Helix by Helix: A Minibinder Against Dephospho-CoA Kinase

The target is dephospho-CoA kinase from Actinomycetes, the enzyme that carries out the last step of coenzyme A synthesis; the chain used here may be one domain of it.

Target sequence: MGVPRILITGMSGVGKSTLLSALGDRGHRVIDTDYGPWKTADGLWDEPRVSELLDSVASVVVAGTVENQGRFYDRLDHRVLLSAPEEVILARVAHRTNNPYGRTESDRRDIRLNLRMIEPLLRTRATMELDGTDPVERLADRVEKLLLE

The binder is a minibinder of 67 residues.

Starting design: QNSRNERALLRLFNFFVSLFHPSPADEEALWERIVREKGLDLDDEEDFVELTEVVLEEVEEDWRRRQ

Predicted starting complex, target first:
């Protein structure tokens, strides 16, 4: 019985890391590509390394939003977009303590631009969209159902 | 200012190529339609915003036709 490979994608500030951590706490294999060895210096996924990961595991939940992620879409069973209203994202990045990105006007312009330009592309290829303002345990329940099918 | 908008457009284009796998001809045709038909100035913020909307509409329409 195959167990799916899932991507959680979405703009900075939507809560990808929090959701991924909740799934990891439940015992699922999770990879947050914002940390560790998964990106090259250009900020792109290291394609040989990601390819080897997908070849070597039965199931995995991967989180990330990078320009070359679509090259792997045919190898994923689900592509989950995590989204939230612009004002929620801006508030979250302004108040978080672990990442200073989002505190300048230049950062906020970038965030708005990415929401306008990139998120619609992610939405068009997504197999499921989740509301990042929902409680994290509810979001984790939704993703876990995909893993157990 | 100009390099920031150029980087943002490149980011959009790279996501488009990665997510939608256009043929080289479709990539060139999309770029040519955007540049030639709209005549938009990347240094003008309203034109830049309009350009991104045009790109998104074309990408979504192209994807729909291929389904």

Every structure and every binding effect described here is calculated, not measured in a laboratory.

The starting design lays two of its helices, helix 1 and helix 3, against the target. The surface they meet is a loop, T65 to N68, together with helical residues from Q69 to Y73 and from S106 to R125. From binder helix 1, F15 sits among the target's T65, V66, E67, I118 and L122, while L12, L19 and F20 cover nonpolar residues such as M117 and L121. S18 hydrogen-bonds to the target's backbone at E67, G70 and R71. R11 and N14 reach N114 and E67, N5 hydrogen-bonds to R109, and R4 lies near R109, which carries the same charge. From binder helix 3, E45 and E53 form salt bridges with R109 and R116, and F48, V49, T52, L56, V59 and W63 pack along the target's helices.

Each candidate below is compared with the incumbent, the best design so far. An edit is carried forward only if its candidate becomes the new incumbent.

1. The first candidate is L12V + F15R, both on binder helix 1. L12 packs against the target's M117, I118 and L121; F15 fills the space between T65, V66, E67, I118 and L122. What follows from a smaller side chain at one position and a charged one at the other?
Result: The candidate is predicted to bind far more weakly, and the incumbent stays. The model finds no reliable placement for it, so new contacts cannot be read. Probably the charge of R15 fits poorly beside V66, I118 and L122, though V12 may share the blame.

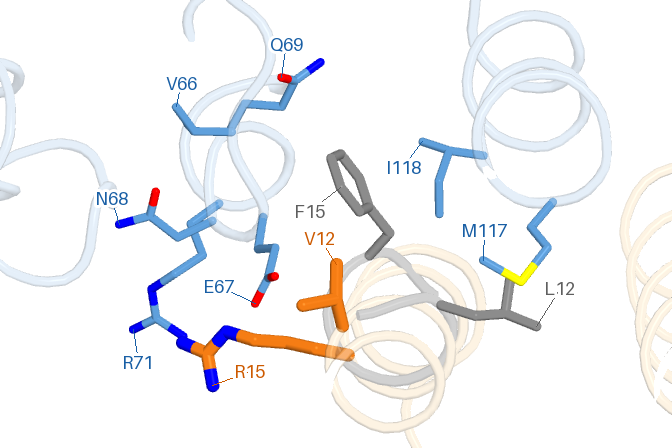
F15R and L12V near the target's V66, E67, I118 and M117, with old side chains in gray, new ones in orange and target residues in blue. Dashes in these pictures mark polar contacts in a single prediction; the text goes by what most predictions agree on, which may be fewer bonds.

2. Next is R11K + E60Q. R11, on helix 1, packs on the target's E67 and I118 and hydrogen-bonds to N114. E60, on helix 3, only grazes P120 and T124. Does it matter which positive residue sits at 11, or whether position 60 is charged?
Result: No real change is predicted, so the incumbent stays. K11 keeps its packing on E67 and I118 but loses the hydrogen bond to N114, while Q60 gains one to T124. The even outcome may reflect that exchange, with lysine preserving the charge and much of the length of arginine.

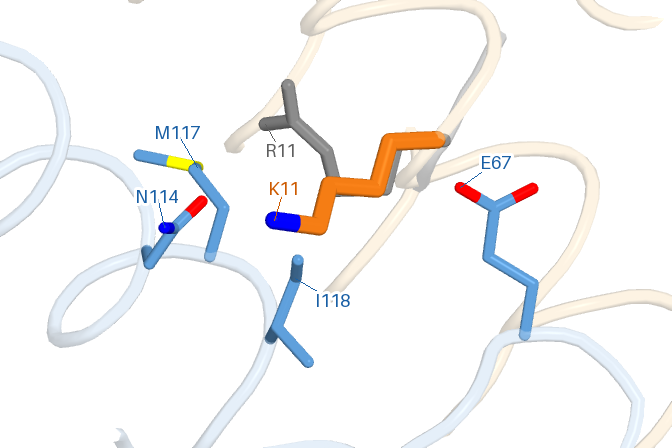
R11K beside the target's E67, N114, M117 and I118.

3. This candidate is L19A + F48Y + E53K. L19 packs on the target's Y73 and L121, and its backbone hydrogen-bonds to R125. F48 packs on L113, and E53 has a salt bridge with R116. How does the design respond to a trimmed side chain, an added hydroxyl and a reversed charge?
Result: The predicted effect is strongly negative, and the edits are dropped. A19 keeps the backbone hydrogen bond and Y73 but no longer touches L121. Y48 moves to M117, and K53 has no lasting contact. A plausible factor is that K53 places a positive charge where a negative one had paired with R116, but the three edits cannot be separated.

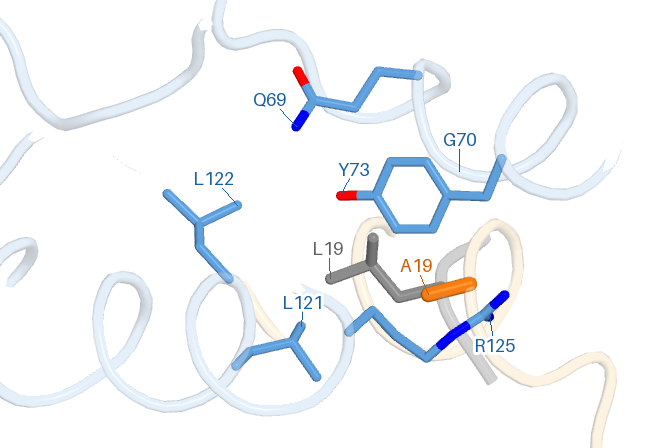
L19A near the target's Y73, L121, L122 and R125.

4. Consider N14R + F15K + F20D, all on helix 1. N14 hydrogen-bonds to the target's E67 and packs on it. F15 has the neighbors described in question 1, and F20 packs on L121, T124 and R125. Can this helix carry three charged residues here?
Result: A large predicted loss; the incumbent is unchanged. The model does not settle on a trustworthy pose. The likely trouble is that K15 and D20 replace two nonpolar rings with charges beside residues such as I118 and L121.

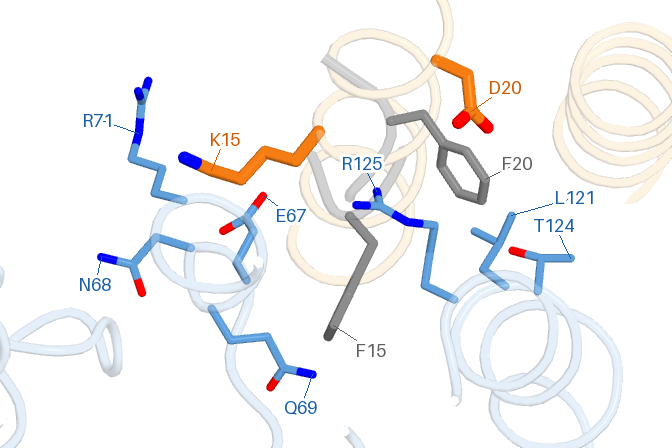
F15K and F20D near the target's E67, Q69, L121, T124 and R125.

5. N14R returns, now joined by F15L. N14 bonds to and packs on the target's E67, and F15 packs on T65, V66, E67, I118 and L122. Is leucine, which is nonpolar but not aromatic, a fair stand-in for phenylalanine?
Result: This candidate is predicted to bind more weakly, though the drop is smaller than in question 4. It is not kept. L15 touches E67, L121 and L122 but loses T65, V66 and I118. R14 still packs on E67, without the hydrogen bond. Leucine's smaller size probably explains the lost contacts at position 15; how much R14 contributes is unknown.

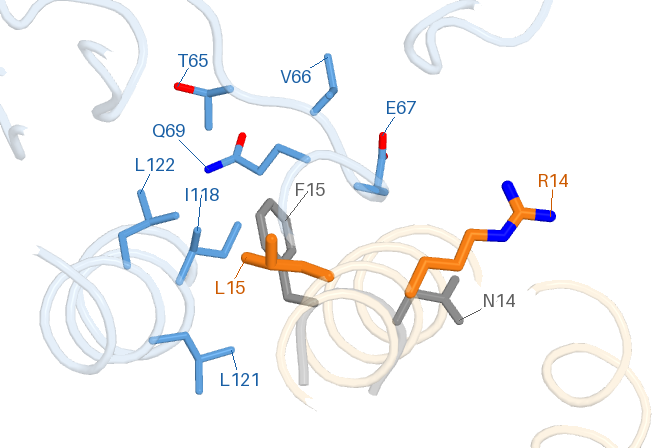
F15L and N14R near the target's V66, E67, I118, L121 and L122.

6. The edits are A8D + F15K + L19I. A8 only brushes the target's L113 and M117. F15 packs in its cluster around V66 and I118, and L19 packs on Y73 and L121 while its backbone bonds to R125. What happens when two charges arrive along with a reshaped nonpolar residue?
Result: Binding is predicted to be far weaker, and the incumbent holds. Again there is no dependable pose to inspect. K15 puts a charge among nonpolar neighbors, a likely contributor, while the effects of D8 and I19 remain hidden.

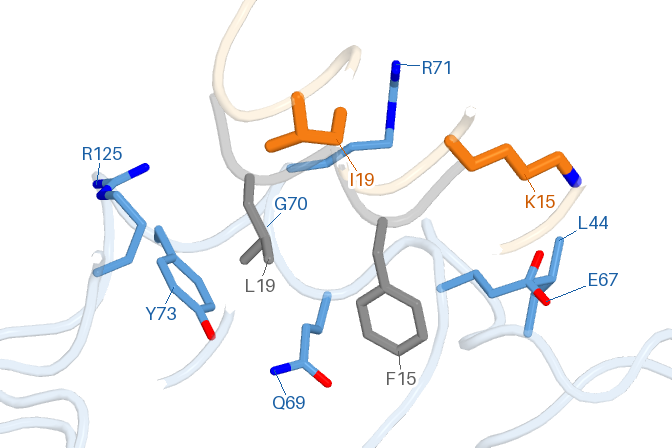
F15K and L19I near the target's E67, Q69, Y73 and R125.

7. Here the candidate is R4Q + A8N + S18Y. R4 sits near the like-charged R109 of the target, A8 makes only slight contact with L113 and M117, and the S18 side chain hydrogen-bonds to the backbone of E67, G70 and R71. What comes of relieving a repulsion while enlarging position 18?
Result: The predicted effect is negative, so nothing carries forward. Q4 gains a hydrogen bond to D110, and N8 still makes only slight contact. Y18 packs on E67, N68 and R71 but has none of serine's hydrogen bonds to the target's backbone. Tyrosine's bulk may be what costs them.

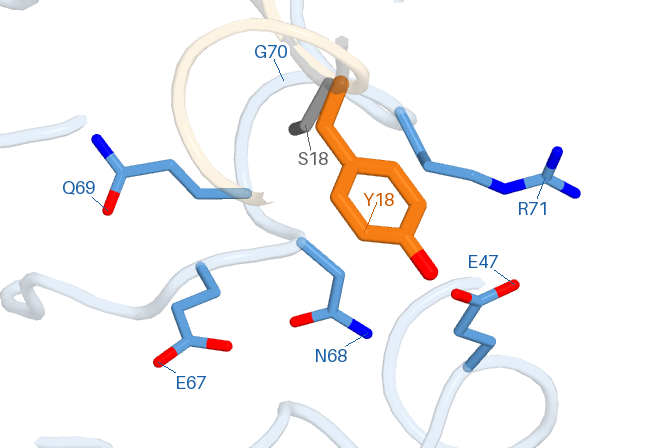
S18Y beside the target's E67, N68, G70 and R71.

8. Now take S18D + F20S + W63Y. S18 bonds to the target's backbone as before, F20 packs on L121, T124 and R125, and W63, on helix 3, packs on T124 and R125. Will smaller or more polar residues serve at these three places?
Result: A large loss is predicted, and the incumbent stays. The model offers no pose firm enough to interpret. One probable reason is that S20 is too small and polar to replace a phenylalanine ring, but the other two edits could matter as much.

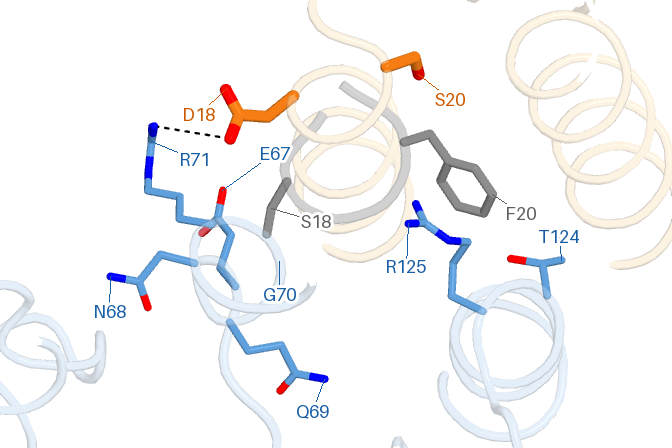
S18D and F20S near the target's E67, G70, R71, T124 and R125.

9. This one stays on helix 3: F48L + T52F + V54L. F48 packs on the target's L113, T52 packs on M117, and V54 has no steady contact. What does moving the aromatic ring from 48 to 52 do?
Result: The candidate is predicted to bind more weakly and is set aside. L48 loses steady contact, F52 still packs on M117, and L54 touches nothing. Nearby, L56 loses M117 and V59 loses L121. The larger F52 may disturb its neighbors, though the edits are not isolated.

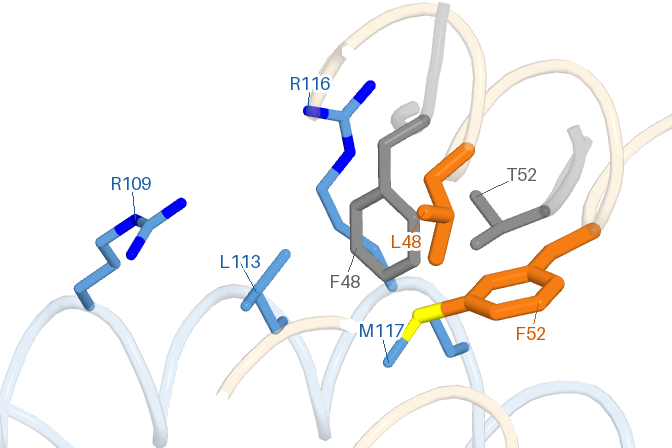
T52F and F48L near the target's L113, R116 and M117.

10. F48L appears again, this time with E60M. F48 packs on the target's L113, while E60 barely meets P120 and T124. How does this pair compare with the incumbent?
Result: A large predicted gain. F48L + E60M becomes the new incumbent, and both edits carry forward. L48 packs on L113 and M117, and M60 packs on T124. R4 and A8 also gain contact with L113. Replacing a charge with nonpolar M60 may help, but the two edits' shares are unknown, and F48L came with a loss in question 9.

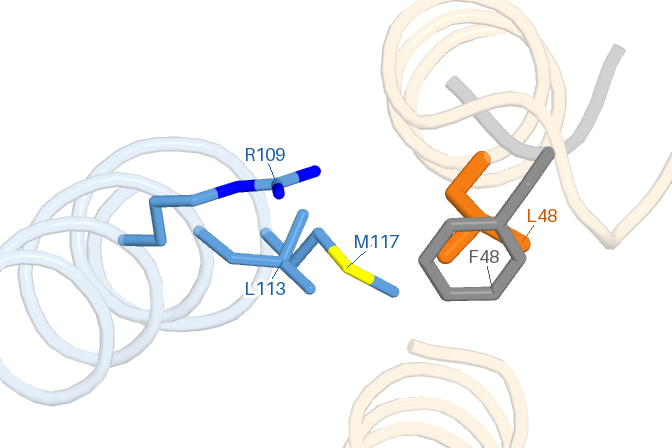
F48L near the target's R109, L113 and M117.

11. Against this new incumbent comes F15Y + E46K + L48Y. F15 now also packs on the target's Q69, E46 has a salt bridge with R116, and L48 packs on L113 and M117. Do two hydroxyls and a charge reversal fit?
Result: Binding is predicted to be far weaker, and the incumbent remains. The placement is too uncertain for contacts to be read. K46 would bring a positive charge toward the positive R116, a likely part of the problem, with both tyrosines also under suspicion.

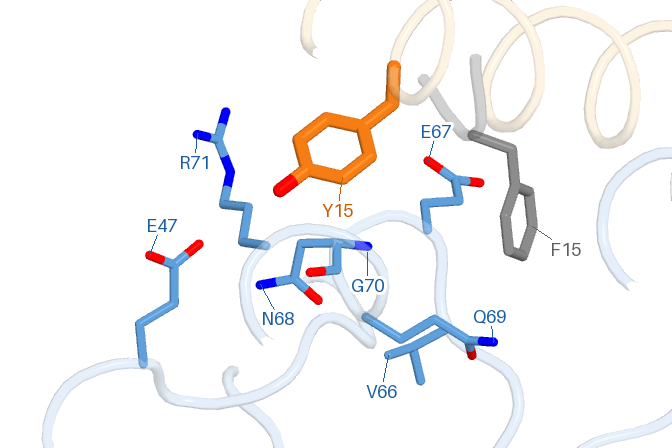
F15Y near the target's V66, E67, Q69 and R71.

12. The candidate is A8M + F15Q + E45D. A8 packs on the target's L113 and M117, F15 packs in its usual cluster, and E45 has a salt bridge with R109 and touches L113. Does more bulk at 8 offset a polar residue at 15 and a shorter acid at 45?
Result: The predicted effect is strongly negative, and no edit is kept. There is no reliable pose. Polar Q15 probably suits the nonpolar surroundings of V66, I118 and L122 poorly; what M8 and D45 contribute is left open.

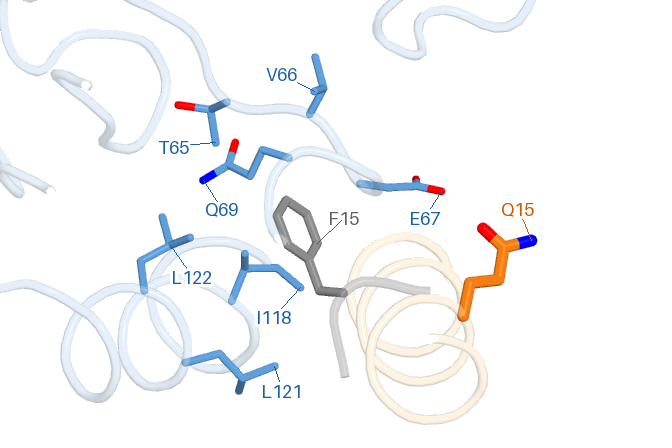
F15Q near the target's V66, E67, I118 and L122.

13. Next, L12M + E46R + L48F. L12 packs on the target's M117, I118 and L121, E46 pairs with R116, and L48 packs on L113 and M117. What do a longer nonpolar residue, a reversed charge and a returning phenylalanine do together?
Result: A large loss is predicted; the incumbent is untouched. M12 keeps only M117, R46 has no lasting contact, and F48 keeps only L113. The like charges of R46 and the target's R116 offer a reasonable partial explanation.

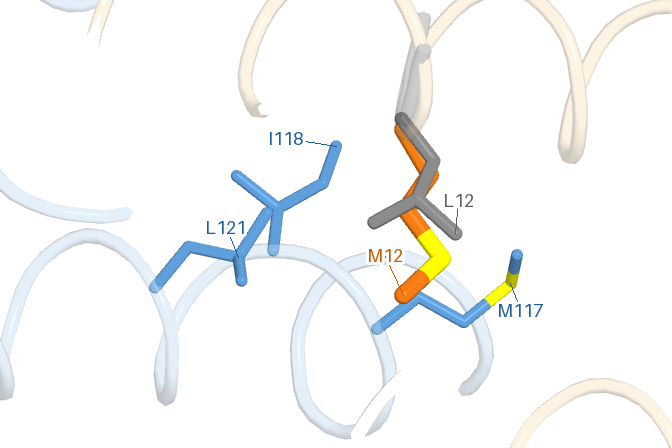
L12M near the target's M117, I118 and L121.

14. Consider R4L + L9K + F20L. In the incumbent, R4 has a salt bridge with the target's D110, a hydrogen bond to S106 and packing on R109, D110 and L113. L9 barely meets M117, and F20 packs on R125. Can leucine serve at both 4 and 20?
Result: This candidate is predicted to bind far more weakly and is not adopted. L4 packs on R109 and D110 but not L113, K9 has no steady contact, and L20 only skims T124 and R125. Leucine's smaller, non-aromatic side chain may be a poor substitute at 20, though the edits came together.

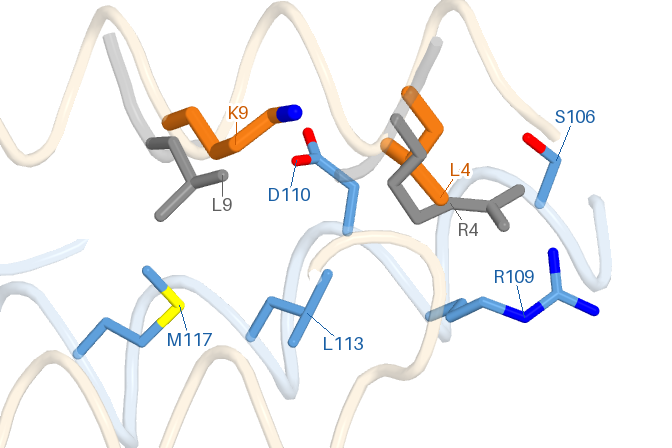
R4L and L9K near the target's S106, R109, D110 and L113.

15. The edits are R4H + N5E + L48V. R4 has the contacts just described, N5 only brushes the target's L113, and L48 packs on L113 and M117. Does extra polar contact near R109 and D110 pay off?
Result: The prediction is a large loss, so the incumbent stays. H4 hydrogen-bonds to S106 and D110, and E5 forms a salt bridge with R109, yet V48 keeps only M117. Valine's smaller size may explain that lost contact, but the contacts as a whole do not account for so large a drop.

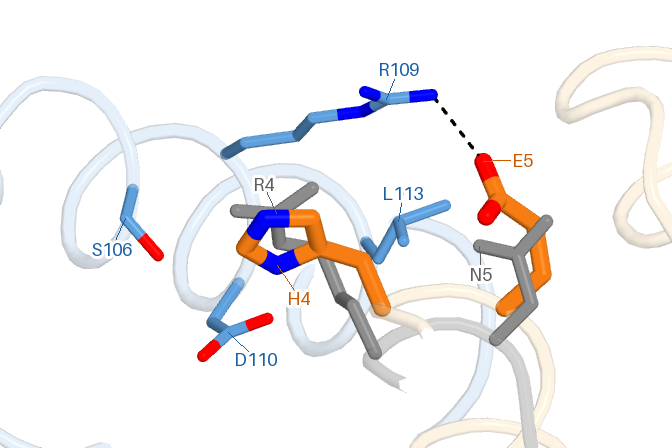
R4H and N5E near the target's S106, R109, D110 and L113.

16. Now R4F + A8M + L56H. R4 bonds to the target's S106 and D110 and packs around L113, A8 packs on L113 and M117, and L56 packs on P120, L121 and T124. What if the first two turn larger and nonpolar while the third turns polar?
Result: The candidate is predicted to bind more tightly and becomes the incumbent, with all three edits carried forward. F4 packs on R109, D110 and L113, M8 touches L113, N114 and M117, and H56 packs on P120 and L121 and hydrogen-bonds to T124. R11 gains a salt bridge with D110. Greater nonpolar contact around L113 is a likely reason, but no single edit can claim the gain.

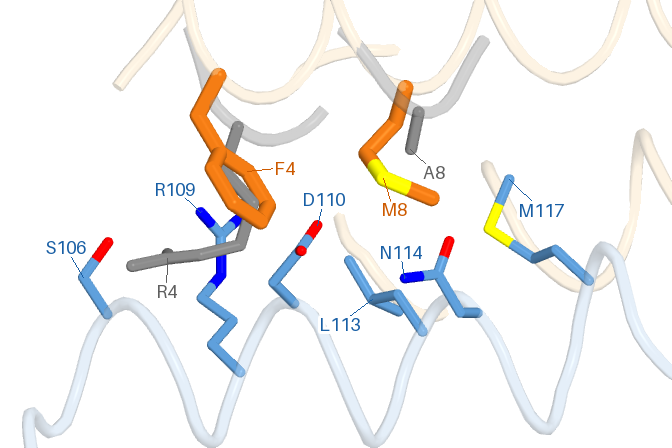
R4F and A8M near the target's R109, D110, L113 and M117.

17. R11T + V54L is tested on the updated incumbent. R11 packs on the target's E67 and I118, has a salt bridge with D110 and bonds to N114. V54 has no steady contact. How much rests on the long, charged residue at 11?
Result: A predicted loss, and the incumbent stays. T11 packs on and hydrogen-bonds to E67 but loses I118, D110 and N114. L54 remains without contact, so the shorter, uncharged threonine is the likelier cause, although R11T was not tested alone.

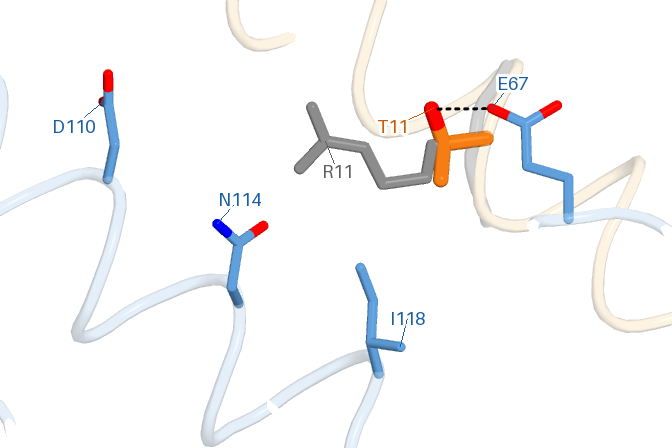
R11T near the target's E67, D110, N114 and I118.

18. R11T comes back with Q1F + W63Y. R11 has the same four partners, Q1 lies in a loop without steady contact, and W63 packs on the target's R125. Does the new company alter the picture?
Result: Weaker binding is predicted again, and the edits are rejected. T11 once more reaches only E67, F1 touches nothing steadily, and Y63 packs on R125 and adds a hydrogen bond to it. Losing the charge and reach of R11 fits both results, but Y63 may also contribute.

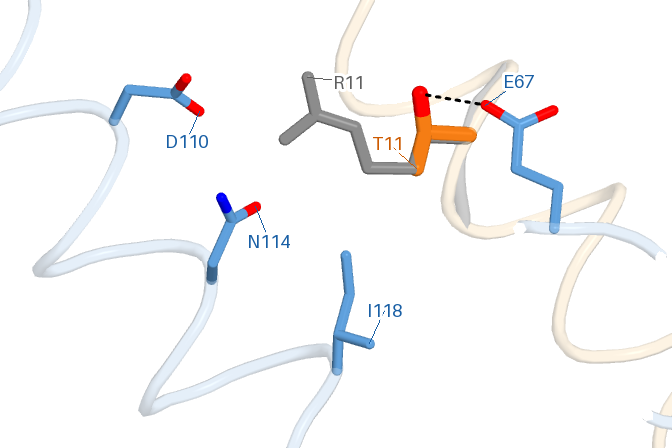
R11T with the target's E67, D110, N114 and I118 in view.

19. The candidate is E46D + V49W + T52L, all on helix 3. E46 has a salt bridge with the target's R116, V49 packs on R116 and M117, and T52 packs on M117. Is a shorter acid enough at 46 when its neighbors grow larger or greasier?
Result: The predicted effect is strongly negative, and the incumbent stands. D46 has no steady contact, W49 packs on L113 and M117 but leaves R116, and L52 stays on M117. Aspartate is shorter than glutamate, which may be why the salt bridge is lost; the bulk of W49 could also count.

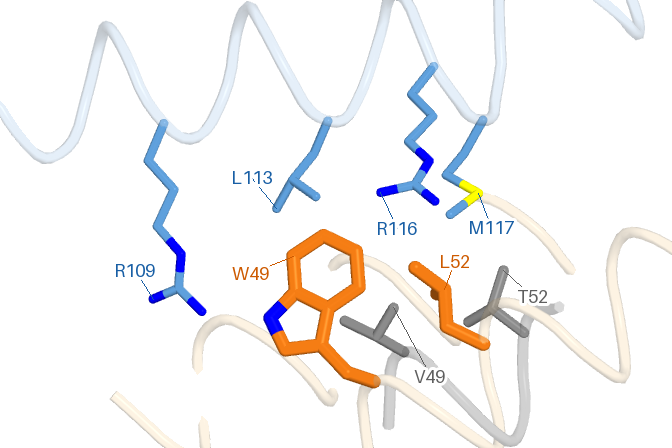
V49W and T52L near the target's L113, R116 and M117.

The overall best is therefore the candidate from question 16. It differs from the starting design by R4F + A8M + F48L + L56H + E60M and is predicted to bind far more tightly than that design.

Final design: QNSFNERMLLRLFNFFVSLFHPSPADEEALWERIVREKGLDLDDEEDLVELTEVVHEEVMEDWRRRQ

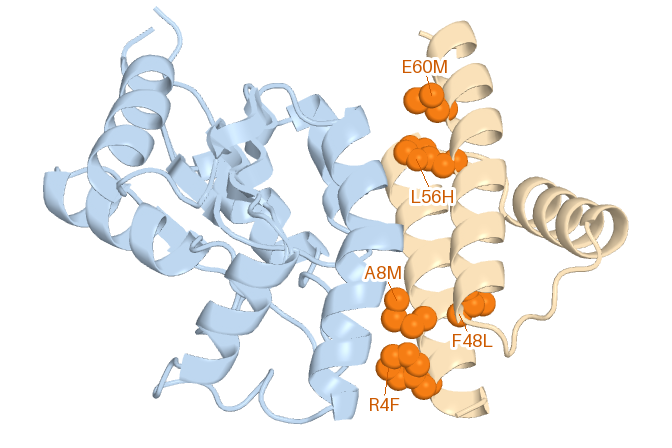
The whole final complex, with the target in pale blue, the binder in pale orange and the side chains that differ from the start as orange spheres.

What does this target want from a binder? At position 15, the predictions favor phenylalanine facing V66, E67, Q69, I118 and L122: arginine, lysine, glutamine, tyrosine and leucine all came with losses, always in company. They also favor keeping L12, L19 and F20 as the nonpolar stretch of helix 1, and a small serine at 18 that can hydrogen-bond to the target's backbone. At 11, a long positive residue looks best; lysine came out about even, while threonine lost twice.

Around R109, D110 and L113, phenylalanine at 4 and methionine at 8 belong to the best design, although M8 also appeared in a losing candidate. On helix 3, glutamate at 45 and 46 suits the target's R109 and R116; lysine, arginine and even aspartate at 46 all came with large losses. Leucine at 48 is favored in the right company, with valine, tyrosine and phenylalanine all appearing in losing sets. T52 and V49 are best left alone on present evidence, while H56 and M60 are supported only as parts of winning groups.

What the predictions advise against is placing charge among the nonpolar residues around I118 and L121, bringing positive charge toward R116, and trimming the aromatic residues that cover this surface. Since nearly every candidate combined several edits, testing them singly would show which of these lessons hold on their own.